# Nanobody variants against Pcc1

The nanobody covered a surface of the Acetobacteraceae transcription factor Pcc1 where a helix runs through a short loop into an exposed β-strand. Glycines left part of the helix open, a phenylalanine stood out from the loop, and the strand offered backbone hydrogen bonds alongside charged side chains. All structures and binding outcomes described here were computed, and none was measured.

Target sequence: MSEQFAPVEFHCVVEASPGALSRVLEPLAKRDLVPDTVRATREGATLRVSLTVLRMPVEMIHLVEGNIGQIFGVLRQETTLLAQRRAAA

Starting nanobody: EVQLVESGGGVVQPGGSLRLSCAASGFTGTTYQYNWYRQAAGIERELIASINTDGSTKYADSVKGRFTISRDNSENTMYLQMNSLRAEDTGLYYCVKLIRVRYPVVRSVSENHWGQGTLVTVSS

This is the structural model for those sequences.
């Protein structure tokens, strides 16, 4: 099997709580993945989190999606492949 | 279109029990979670119970040990068993379903879909 990587953004909105950010980061940490960017913004009772992994193992994308989608208090999530946006010309 | 219909609300005395039901229809995509939220007058809604696709459950501290979330094998109906009810449990109870939709090539999105609520009143 070949190893394939893609640049991916994981974005979610969760109910705000002391452990929420840590729970959003855990799916990457347990797979020994270090995000290239992390942005988190409190918006009232919610927390908006964006994680970018520029060399995301493609076979792991759905696992991270599933973990985030099962967090207690997740309200919305979006996973975006960034390669199409960077392949100019 | 996704529709969620709650039922089973009513008036009970403190210490009583109720079982709420949530029937889901018209959805496409993959369900990640079923959730129950409640909202008392004048305060923000509270996430109280969650059941994931693997059957695992989580509860807010305010209801832990008294409420039990469950679903049927088809995942079309979800339940909330409420025991040892207290006055502070009074409110509108909403069934919420988190659904993932995959778009070709570009992205995957998950969003909550909400029912209209069923009223629970705990009073003597």
């Amino acid at each position: 099997m070949s190893e394939q990587f893609a640049p991916v953004e994981f974005h979610c909105v969760v109910e705000a709580s002391p452990g929420a950010l840590s729970r959003v980061l855990e799916p990457l940490a347990k797979r020994d993945l270090v995000p290239d960017t992390v942005r988190a913004t409190r918006e009232g009772a919610t927390l908006r989190v964006s994680l970018t992994v520029l060399r995301m193992p493609v076979e792991m994308i759905h696992l991270v999606e599933g973990n985030i989608g099962q967090i207690f208090g997740v309200l919305r999530q979006e996973t975006t492949l960034l390669a199409q946006r960077r392949a100019a010309a | 279109e996704v529709q969620l219909v709650e039922s089973g609300g009513g008036v009970v005395q403190p210490g009583g029990s109720l079982r709420l039901s949530c029937a889901a229809s018209g959805f496409t995509g993959t369900t990640y979670q079923y959730n129950w939220y409640r909202q008392a007058a004048g305060i923000e809604r509270e996430l109280i119970a969650s059941i994931n696709t693997d059957g695992s459950t989580k509860y807010a501290d305010s209801v832990k040990g008294r409420f039990t979330i469950s679903r049927d094998n088809s995942e079309n109906t979800m339940y909330l068993q409420m025991n040892s009810l207290r006055a502070e449990d009074t409110g509108l109870y909403y069934c919420v379903k988190l659904i993932r939709v995959r778009y070709p090539v570009v992205r995957s999105v998950s969003e909550n879909h909400w029912g209209q609520g069923t009223l629970v009143t705990v009073s003597s």

Residues are numbered sequentially along each chain, with no antibody scheme applied. In the starting model, the binder's CDR3 paired with the target strand from Leu75 to Leu81, CDR1 lay against the helix near target Gly69 and Gln70, and CDR2 met target Phe72. Each trial made one swap in the parent, meaning the best design up to that point.

## Trial 1: R107T

Predicted binding to the target fell after R107T in CDR3. Binder Arg107 had lain against target Glu78 and formed a salt bridge with it, despite the like charge of target Arg76 nearby. The variant could not be placed reliably, so its contacts are unknown, but a short, neutral threonine cannot supply that salt bridge.

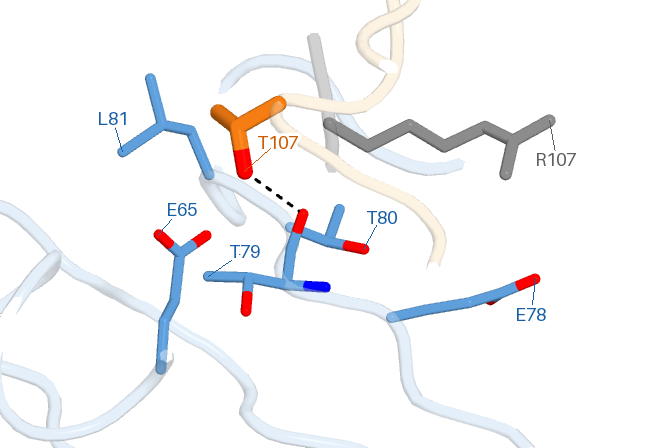
R107T near target Glu65 and Glu78 to Leu81, with the old side chain in gray, the new one in orange and target residues in blue. Dashes in these pictures mark polar contacts in a single prediction; the discussion ignores those that don't recur across predictions.

## Trial 2: S108E

In models of the complex, the S108E variant bound less favorably than the parent. Ser108 of CDR3 had shared a backbone hydrogen bond with target Thr79, whereas the variant had no dependable binding position. Glutamate can make the same backbone bond, which suggests that the trouble lay in its size or in its charge near target Glu65.

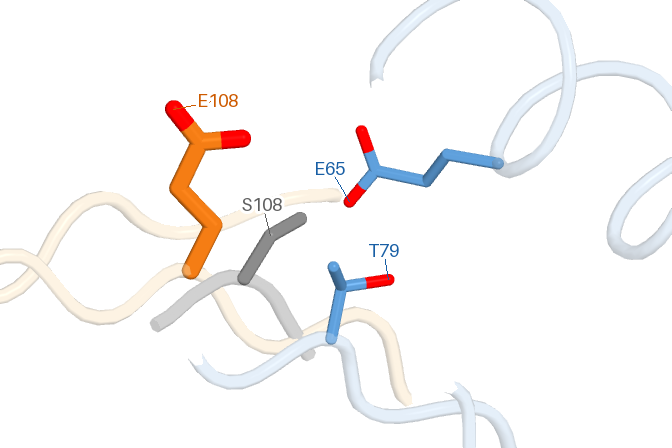
S108E with target Glu65 and Thr79.

## Trial 3: L98N

The predicted interface for L98N, near the start of CDR3, was worse than the parent's. Binder Leu98 had rested on target Gly69, and with asparagine the arrangement of the complex became uncertain. A smaller, polar amide is costly to bury without hydrogen-bond partners and probably covered this spot less well.

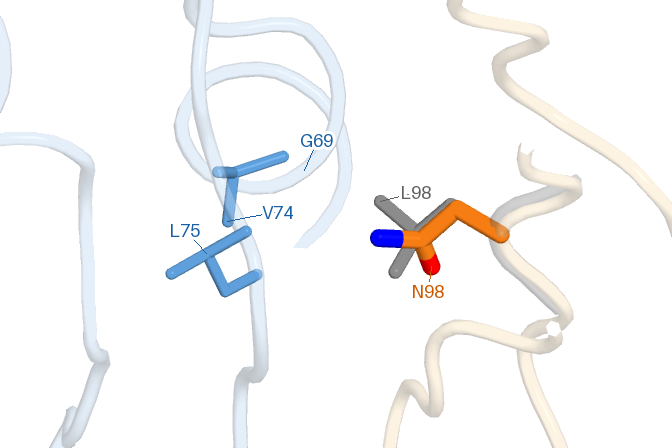
L98N with target Gly69, Val74 and Leu75.

## Trial 4: S108R

The S108R mutant looked like a step backward in the predictions. No convincing placement emerged to show whether the backbone bond from binder position 108 to target Thr79 survived. Since long side chains of either charge fared worse than serine, limited room is a more plausible explanation than charge alone.

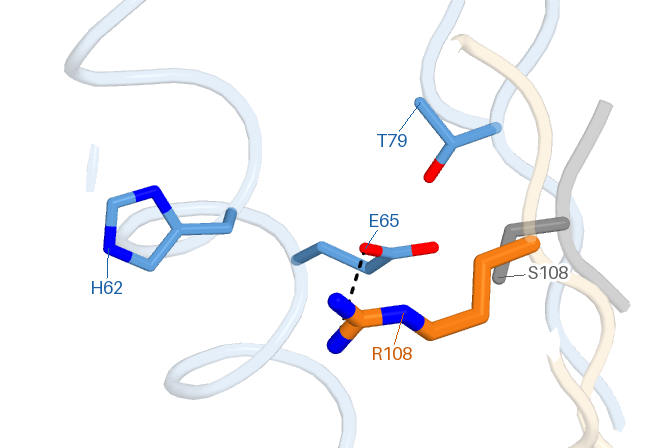
S108R with target His62, Glu65 and Thr79.

## Trial 5: Q33Y

Computed binding was reduced after Q33Y in CDR1. Binder Gln33 had leaned on target Gln70 and hydrogen-bonded to the backbone of target Gly69, Gln70 and Ile71, where the helix ends. The variant's contacts could not be established. A flexible amide suits exposed backbone groups, and a bulky tyrosine ring probably could not reproduce its bonding geometry.

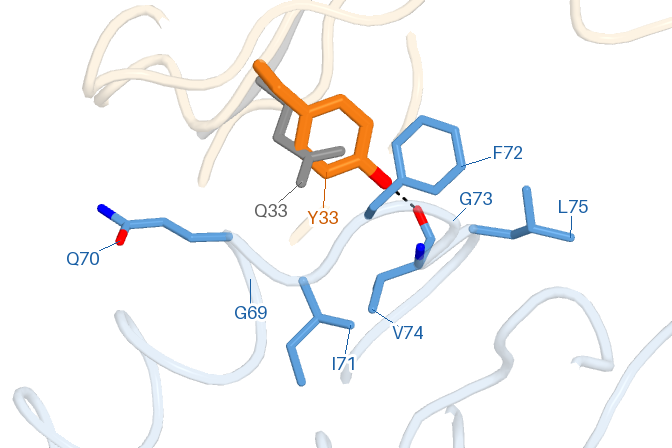
Q33Y with the target segment from Gly69 to Leu75.

## Trial 6: R107Y

The R107Y variant was modelled as binding less favorably than the parent. It removed the binder charge that had paired with target Glu78 and left the complex poorly defined. A large aromatic residue had now fallen short here, as had the small threonine, suggesting that arginine contributed more than bulk.

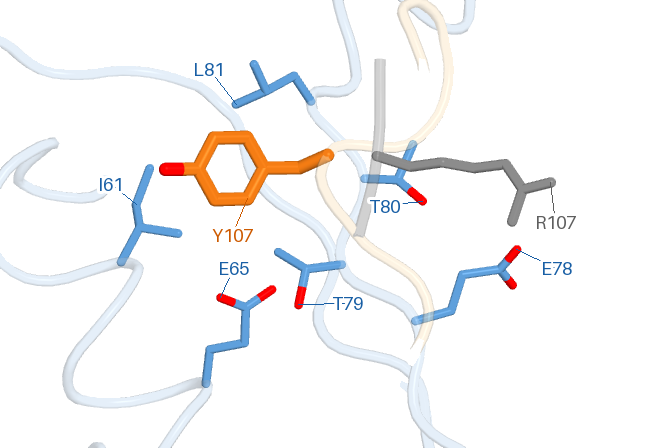
R107Y with target Ile61, Glu65 and Glu78 to Leu81.

## Trial 7: L98F

The predicted interface for L98F was far better than the parent's, and this variant became the new parent. Binder Leu98 had contacted only target Gly69, while Phe98 also reached target Val74, Leu75, Arg76 and Gln77. Glycine's lack of a side chain lets a flat ring approach closely, and the ring appeared to fill the space between helix and strand.

Some polar contacts disappeared: binder Gln33 lost its bond to the backbone of target Gln70, and framework Tyr37 and Arg45 lost their hydrogen bond and salt bridge to target Glu15. The broader packing seems to have outweighed these losses.

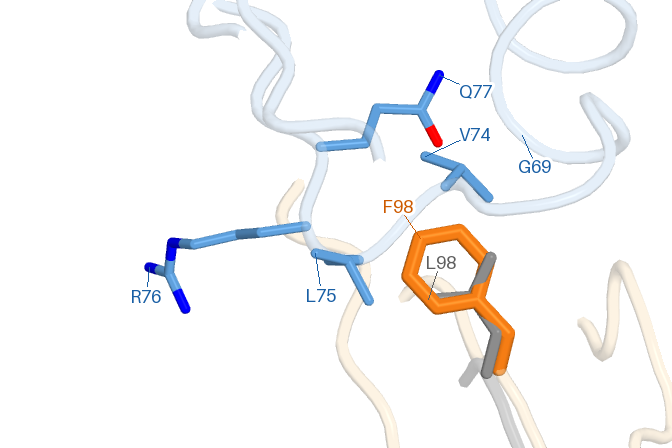
L98F with target Gly69 and Val74 to Gln77.

## Trial 8: S50D

Frankly, the S50D mutant looked like a large step backward in predicted binding. Ser50 of CDR2 had sat against target Phe72, and the variant found no reliable position. Aspartate would put a charge beside a nonpolar ring, where shedding its water would probably be expensive.

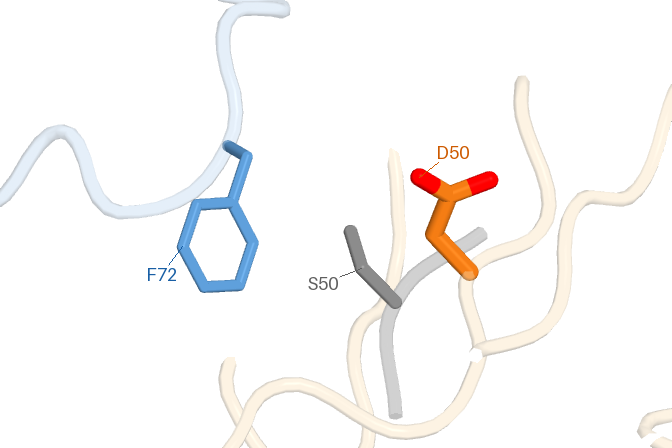
S50D with target Phe72.

## Trial 9: S110T

Predicted binding dropped sharply after S110T in CDR3. Binder Ser110 had fitted closely against target Gln77, hydrogen-bonding through both backbone and side chain. The variant's placement was too uncertain to interpret. Threonine keeps the hydroxyl but adds a methyl branch, so the site may have been too tight for even that addition.

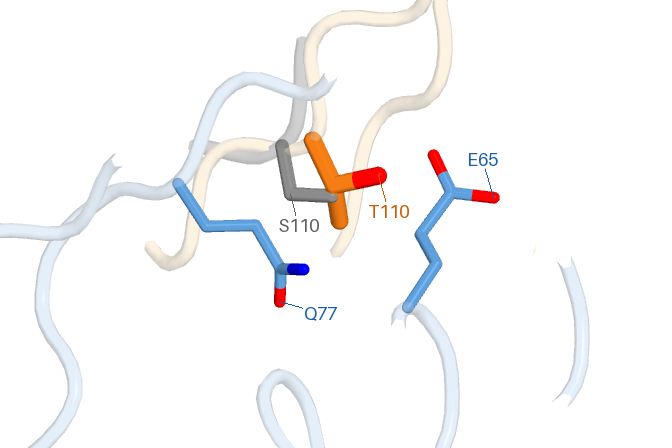
S110T with target Glu65 and Gln77.

## Trial 10: S50R

In the modelled complex, the S50R variant bound far less favorably than the parent. No trustworthy arrangement replaced the contact between binder Ser50 and target Phe72. Arginine can stack on aromatic rings, but this result and that of aspartate together suggest a position suited to a small, uncharged residue.

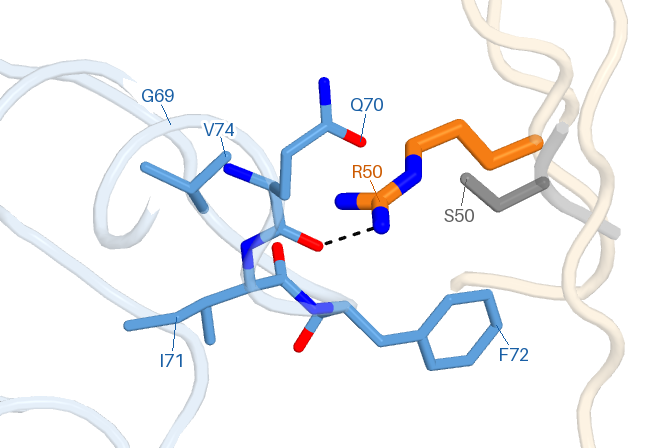
S50R with target Gly69 to Phe72 and Val74.

## Trial 11: K58W

The computed interface for K58W in CDR2 was worse than the parent's. Both lysine and tryptophan touched target Phe72, but that ring lost contact with binder Leu47 and gained it with binder Asn52. Binder Gln33 traded a hydrogen bond to the backbone of target Gly69 for one to that of Gln70, and binder Tyr37 regained its bond to target Glu15. The large indole may have disturbed the neighboring fit without adding useful packing.

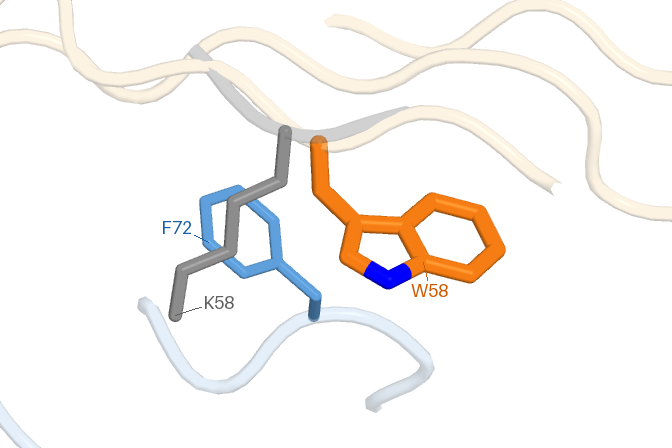
K58W with target Phe72.

## Trial 12: N112I

The N112I mutant looked like a major setback in the predictions. Asn112 of CDR3 had hydrogen-bonded to target Leu75 in the starting design, but in this parent it only grazed target Val74 and Leu75. The isoleucine variant could not be positioned with any certainty. Such faint contacts do not explain so large a loss.

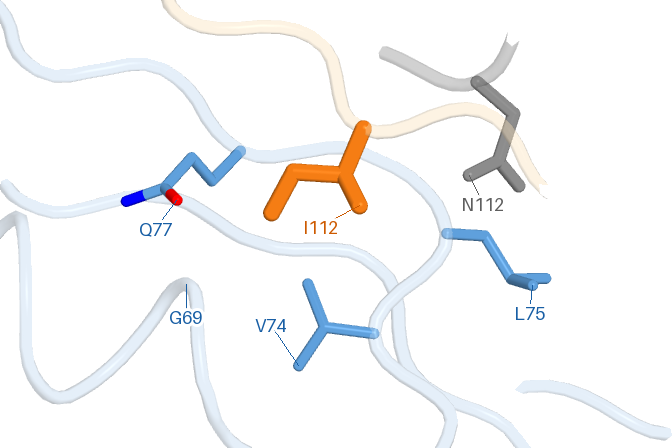
N112I with target Gly69, Val74, Leu75 and Gln77.

## Trial 13: V105G

Predicted binding improved after V105G, which was carried forward alongside L98F. Neither valine nor glycine at this CDR3 position kept up any contact with the target, so the contacts offer no explanation. Glycine allows backbone angles that valine resists, and it may have eased the turn leading into the binder's paired strand.

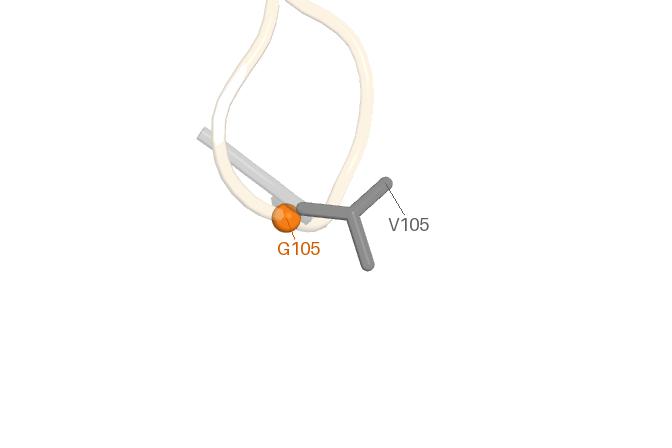
V105G, with no target residue near enough to be drawn.

## Trial 14: V106G

In models of the complex, the V106G variant bound more favorably than the parent, and the swap joined L98F/V105G. Binder Val106 had rested against target Leu81 and shared a backbone hydrogen bond with it, whereas Gly106 merely brushed target Thr79, Thr80 and Leu81. Meanwhile, binder Arg102 recovered the salt bridge to target Glu65 seen in the starting design. A more flexible CDR3 may have exchanged its hold on the strand's end for a better approach to the helix.

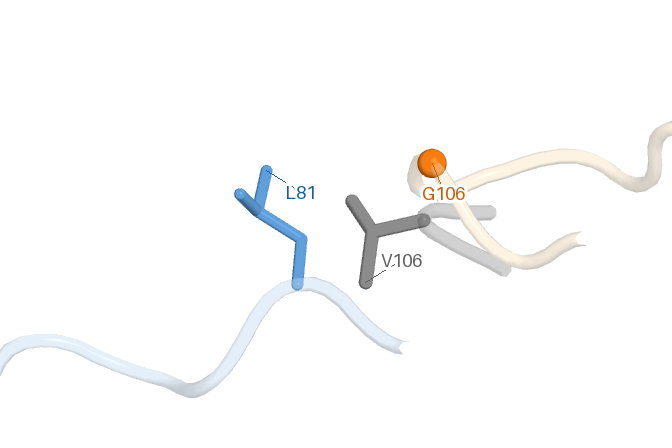
V106G with target Leu81.

## Trial 15: N52T

The predicted interface for N52T in CDR2 was about equal to the parent's, and the swap was not kept. Binder Asn52 and its threonine replacement both lay against target Gln70. Either small polar side chain seemed able to provide this contact.

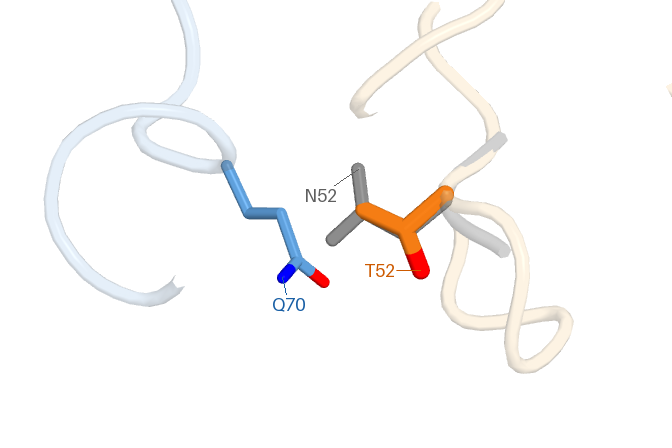
N52T with target Gln70.

## Trial 16: F98V

The F98V mutant looked like a long step backward in computed binding. Binder Phe98 had spanned target Gly69 and Val74 to Gln77, but valine made no lasting contact, and the nanobody shifted. Binder Tyr32 left target Gly66, Gly69 and Gln70, while binder Gln33, Asn35 and Tyr37 gained hydrogen bonds to target Gln70. These apparently could not make up for the lost aromatic packing.

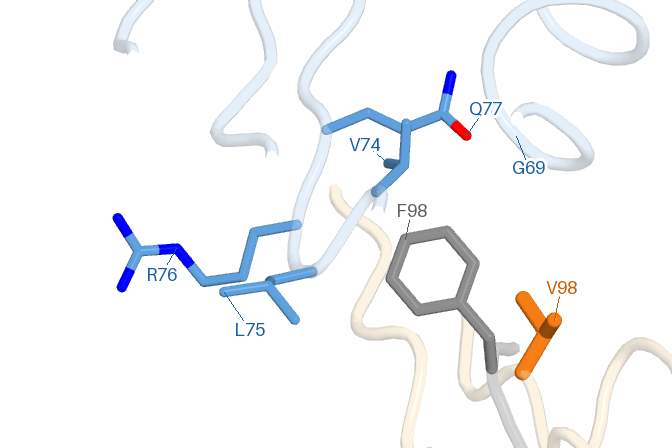
F98V with target Gly69 and Val74 to Gln77.

## Trial 17: F98S

Expected binding was greatly reduced after F98S. Serine held none of the ring's contacts, the nanobody again moved, and its Tyr32 again came off the helix. In the new position, binder Arg45 met target Phe72, and binder Asn112 bonded to the backbone of target Gly69 and Val74. With a polar and a nonpolar small residue behaving alike, the reach of the ring seemed important for holding the binder in place.

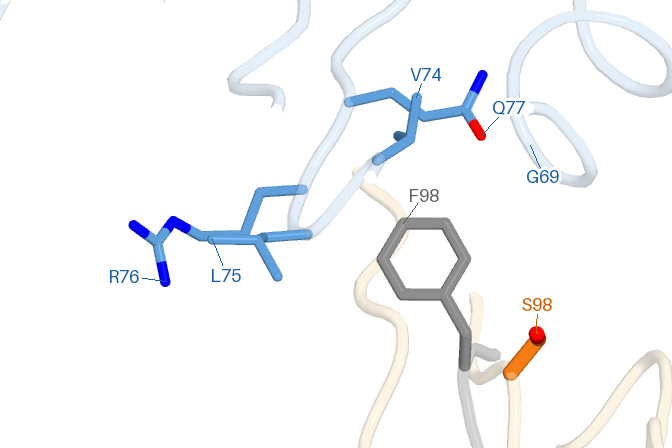
F98S with target Gly69 and Val74 to Gln77.

## Trial 18: V109N

The V109N variant was modelled as binding far less favorably than the parent. Both residues at this CDR3 position touched target Glu78, and binder Arg107 was no longer close to the like charge of target Arg76, so the contacts do not account for the loss. One possibility is that valine, which favors β-strands much more than asparagine does, helped keep this segment extended.

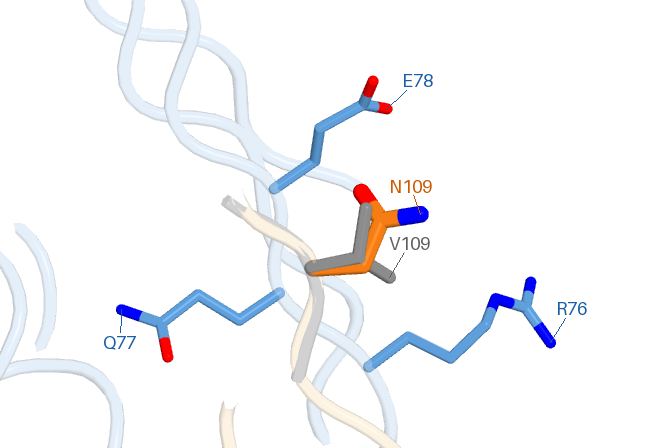
V109N with target Arg76, Gln77 and Glu78.

## Trial 19: F98L

The predicted interface for F98L was far worse than the parent's. Restoring the binder's leucine kept the contact with target Gly69 but gave up those with target Val74 to Gln77. Binder Tyr37 gained a hydrogen bond to target Glu15, binder Asn52 gained one to the backbone of target Gln70, and binder Glu111 settled against target Arg76. These did not compensate, indicating that the ring still mattered with both glycines present.

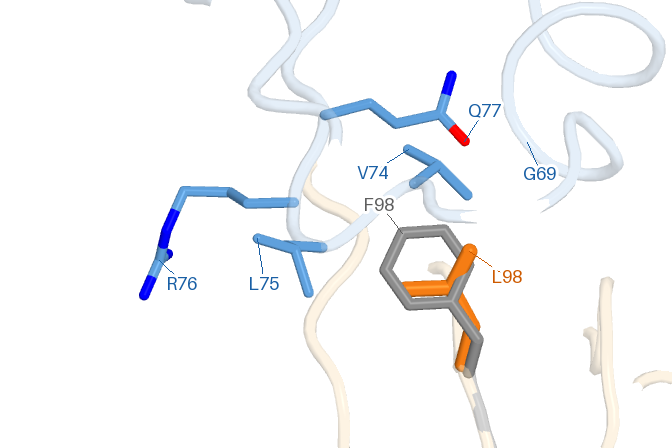
F98L with target Gly69 and Val74 to Gln77.

## L98F/V105G/V106G and the target's preferences

The best design combined L98F/V105G/V106G. Its predicted binding was far better than that of the starting nanobody, and its interface was modelled with confidence.

Final nanobody: EVQLVESGGGVVQPGGSLRLSCAASGFTGTTYQYNWYRQAAGIERELIASINTDGSTKYADSVKGRFTISRDNSENTMYLQMNSLRAEDTGLYYCVKFIRVRYPGGRSVSENHWGQGTLVTVSS

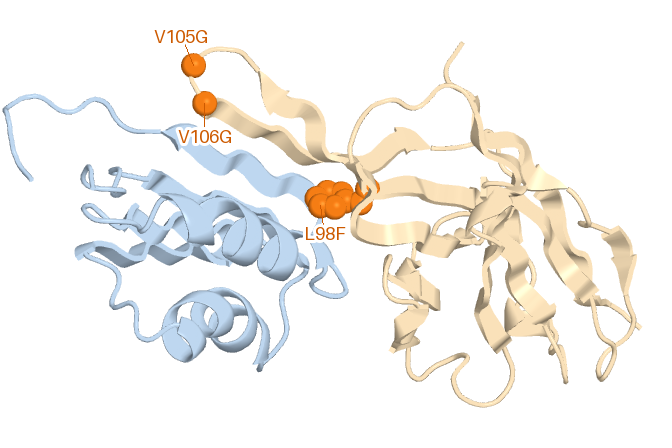
The whole final complex, with the target in pale blue, the binder in pale orange and the L98F/V105G/V106G changes as orange spheres.

Above all, the predictions favored an aromatic ring at binder position 98, bridging target Gly69 and the stretch from Val74 to Gln77. Phenylalanine was the only aromatic tried there, and every smaller residue tested fared worse. On the helix, they preferred binder Gln33 to tyrosine for bonding to the backbone. Binder Tyr32 also covered the helix, and binder Arg100 and Arg102 paired with target Glu65, though these positions were never varied.

Along the target strand, the predictions favored an extended CDR3, with Arg107 opposite target Glu78, small serines at 108 and 110, and valine between them. They also preferred glycine to valine at binder positions 105 and 106, and asparagine to isoleucine at 112, for less certain reasons. Around target Phe72, they favored keeping the binder's small, neutral Ser50 and flexible Lys58, while nearby position 52 accepted asparagine or threonine.

By these predictions, the binder changes to avoid were shrinking residue 98, placing a charge at 50, removing the charge at 107, making 109 an asparagine, and adding bulk at 33, 58, 108 or 110.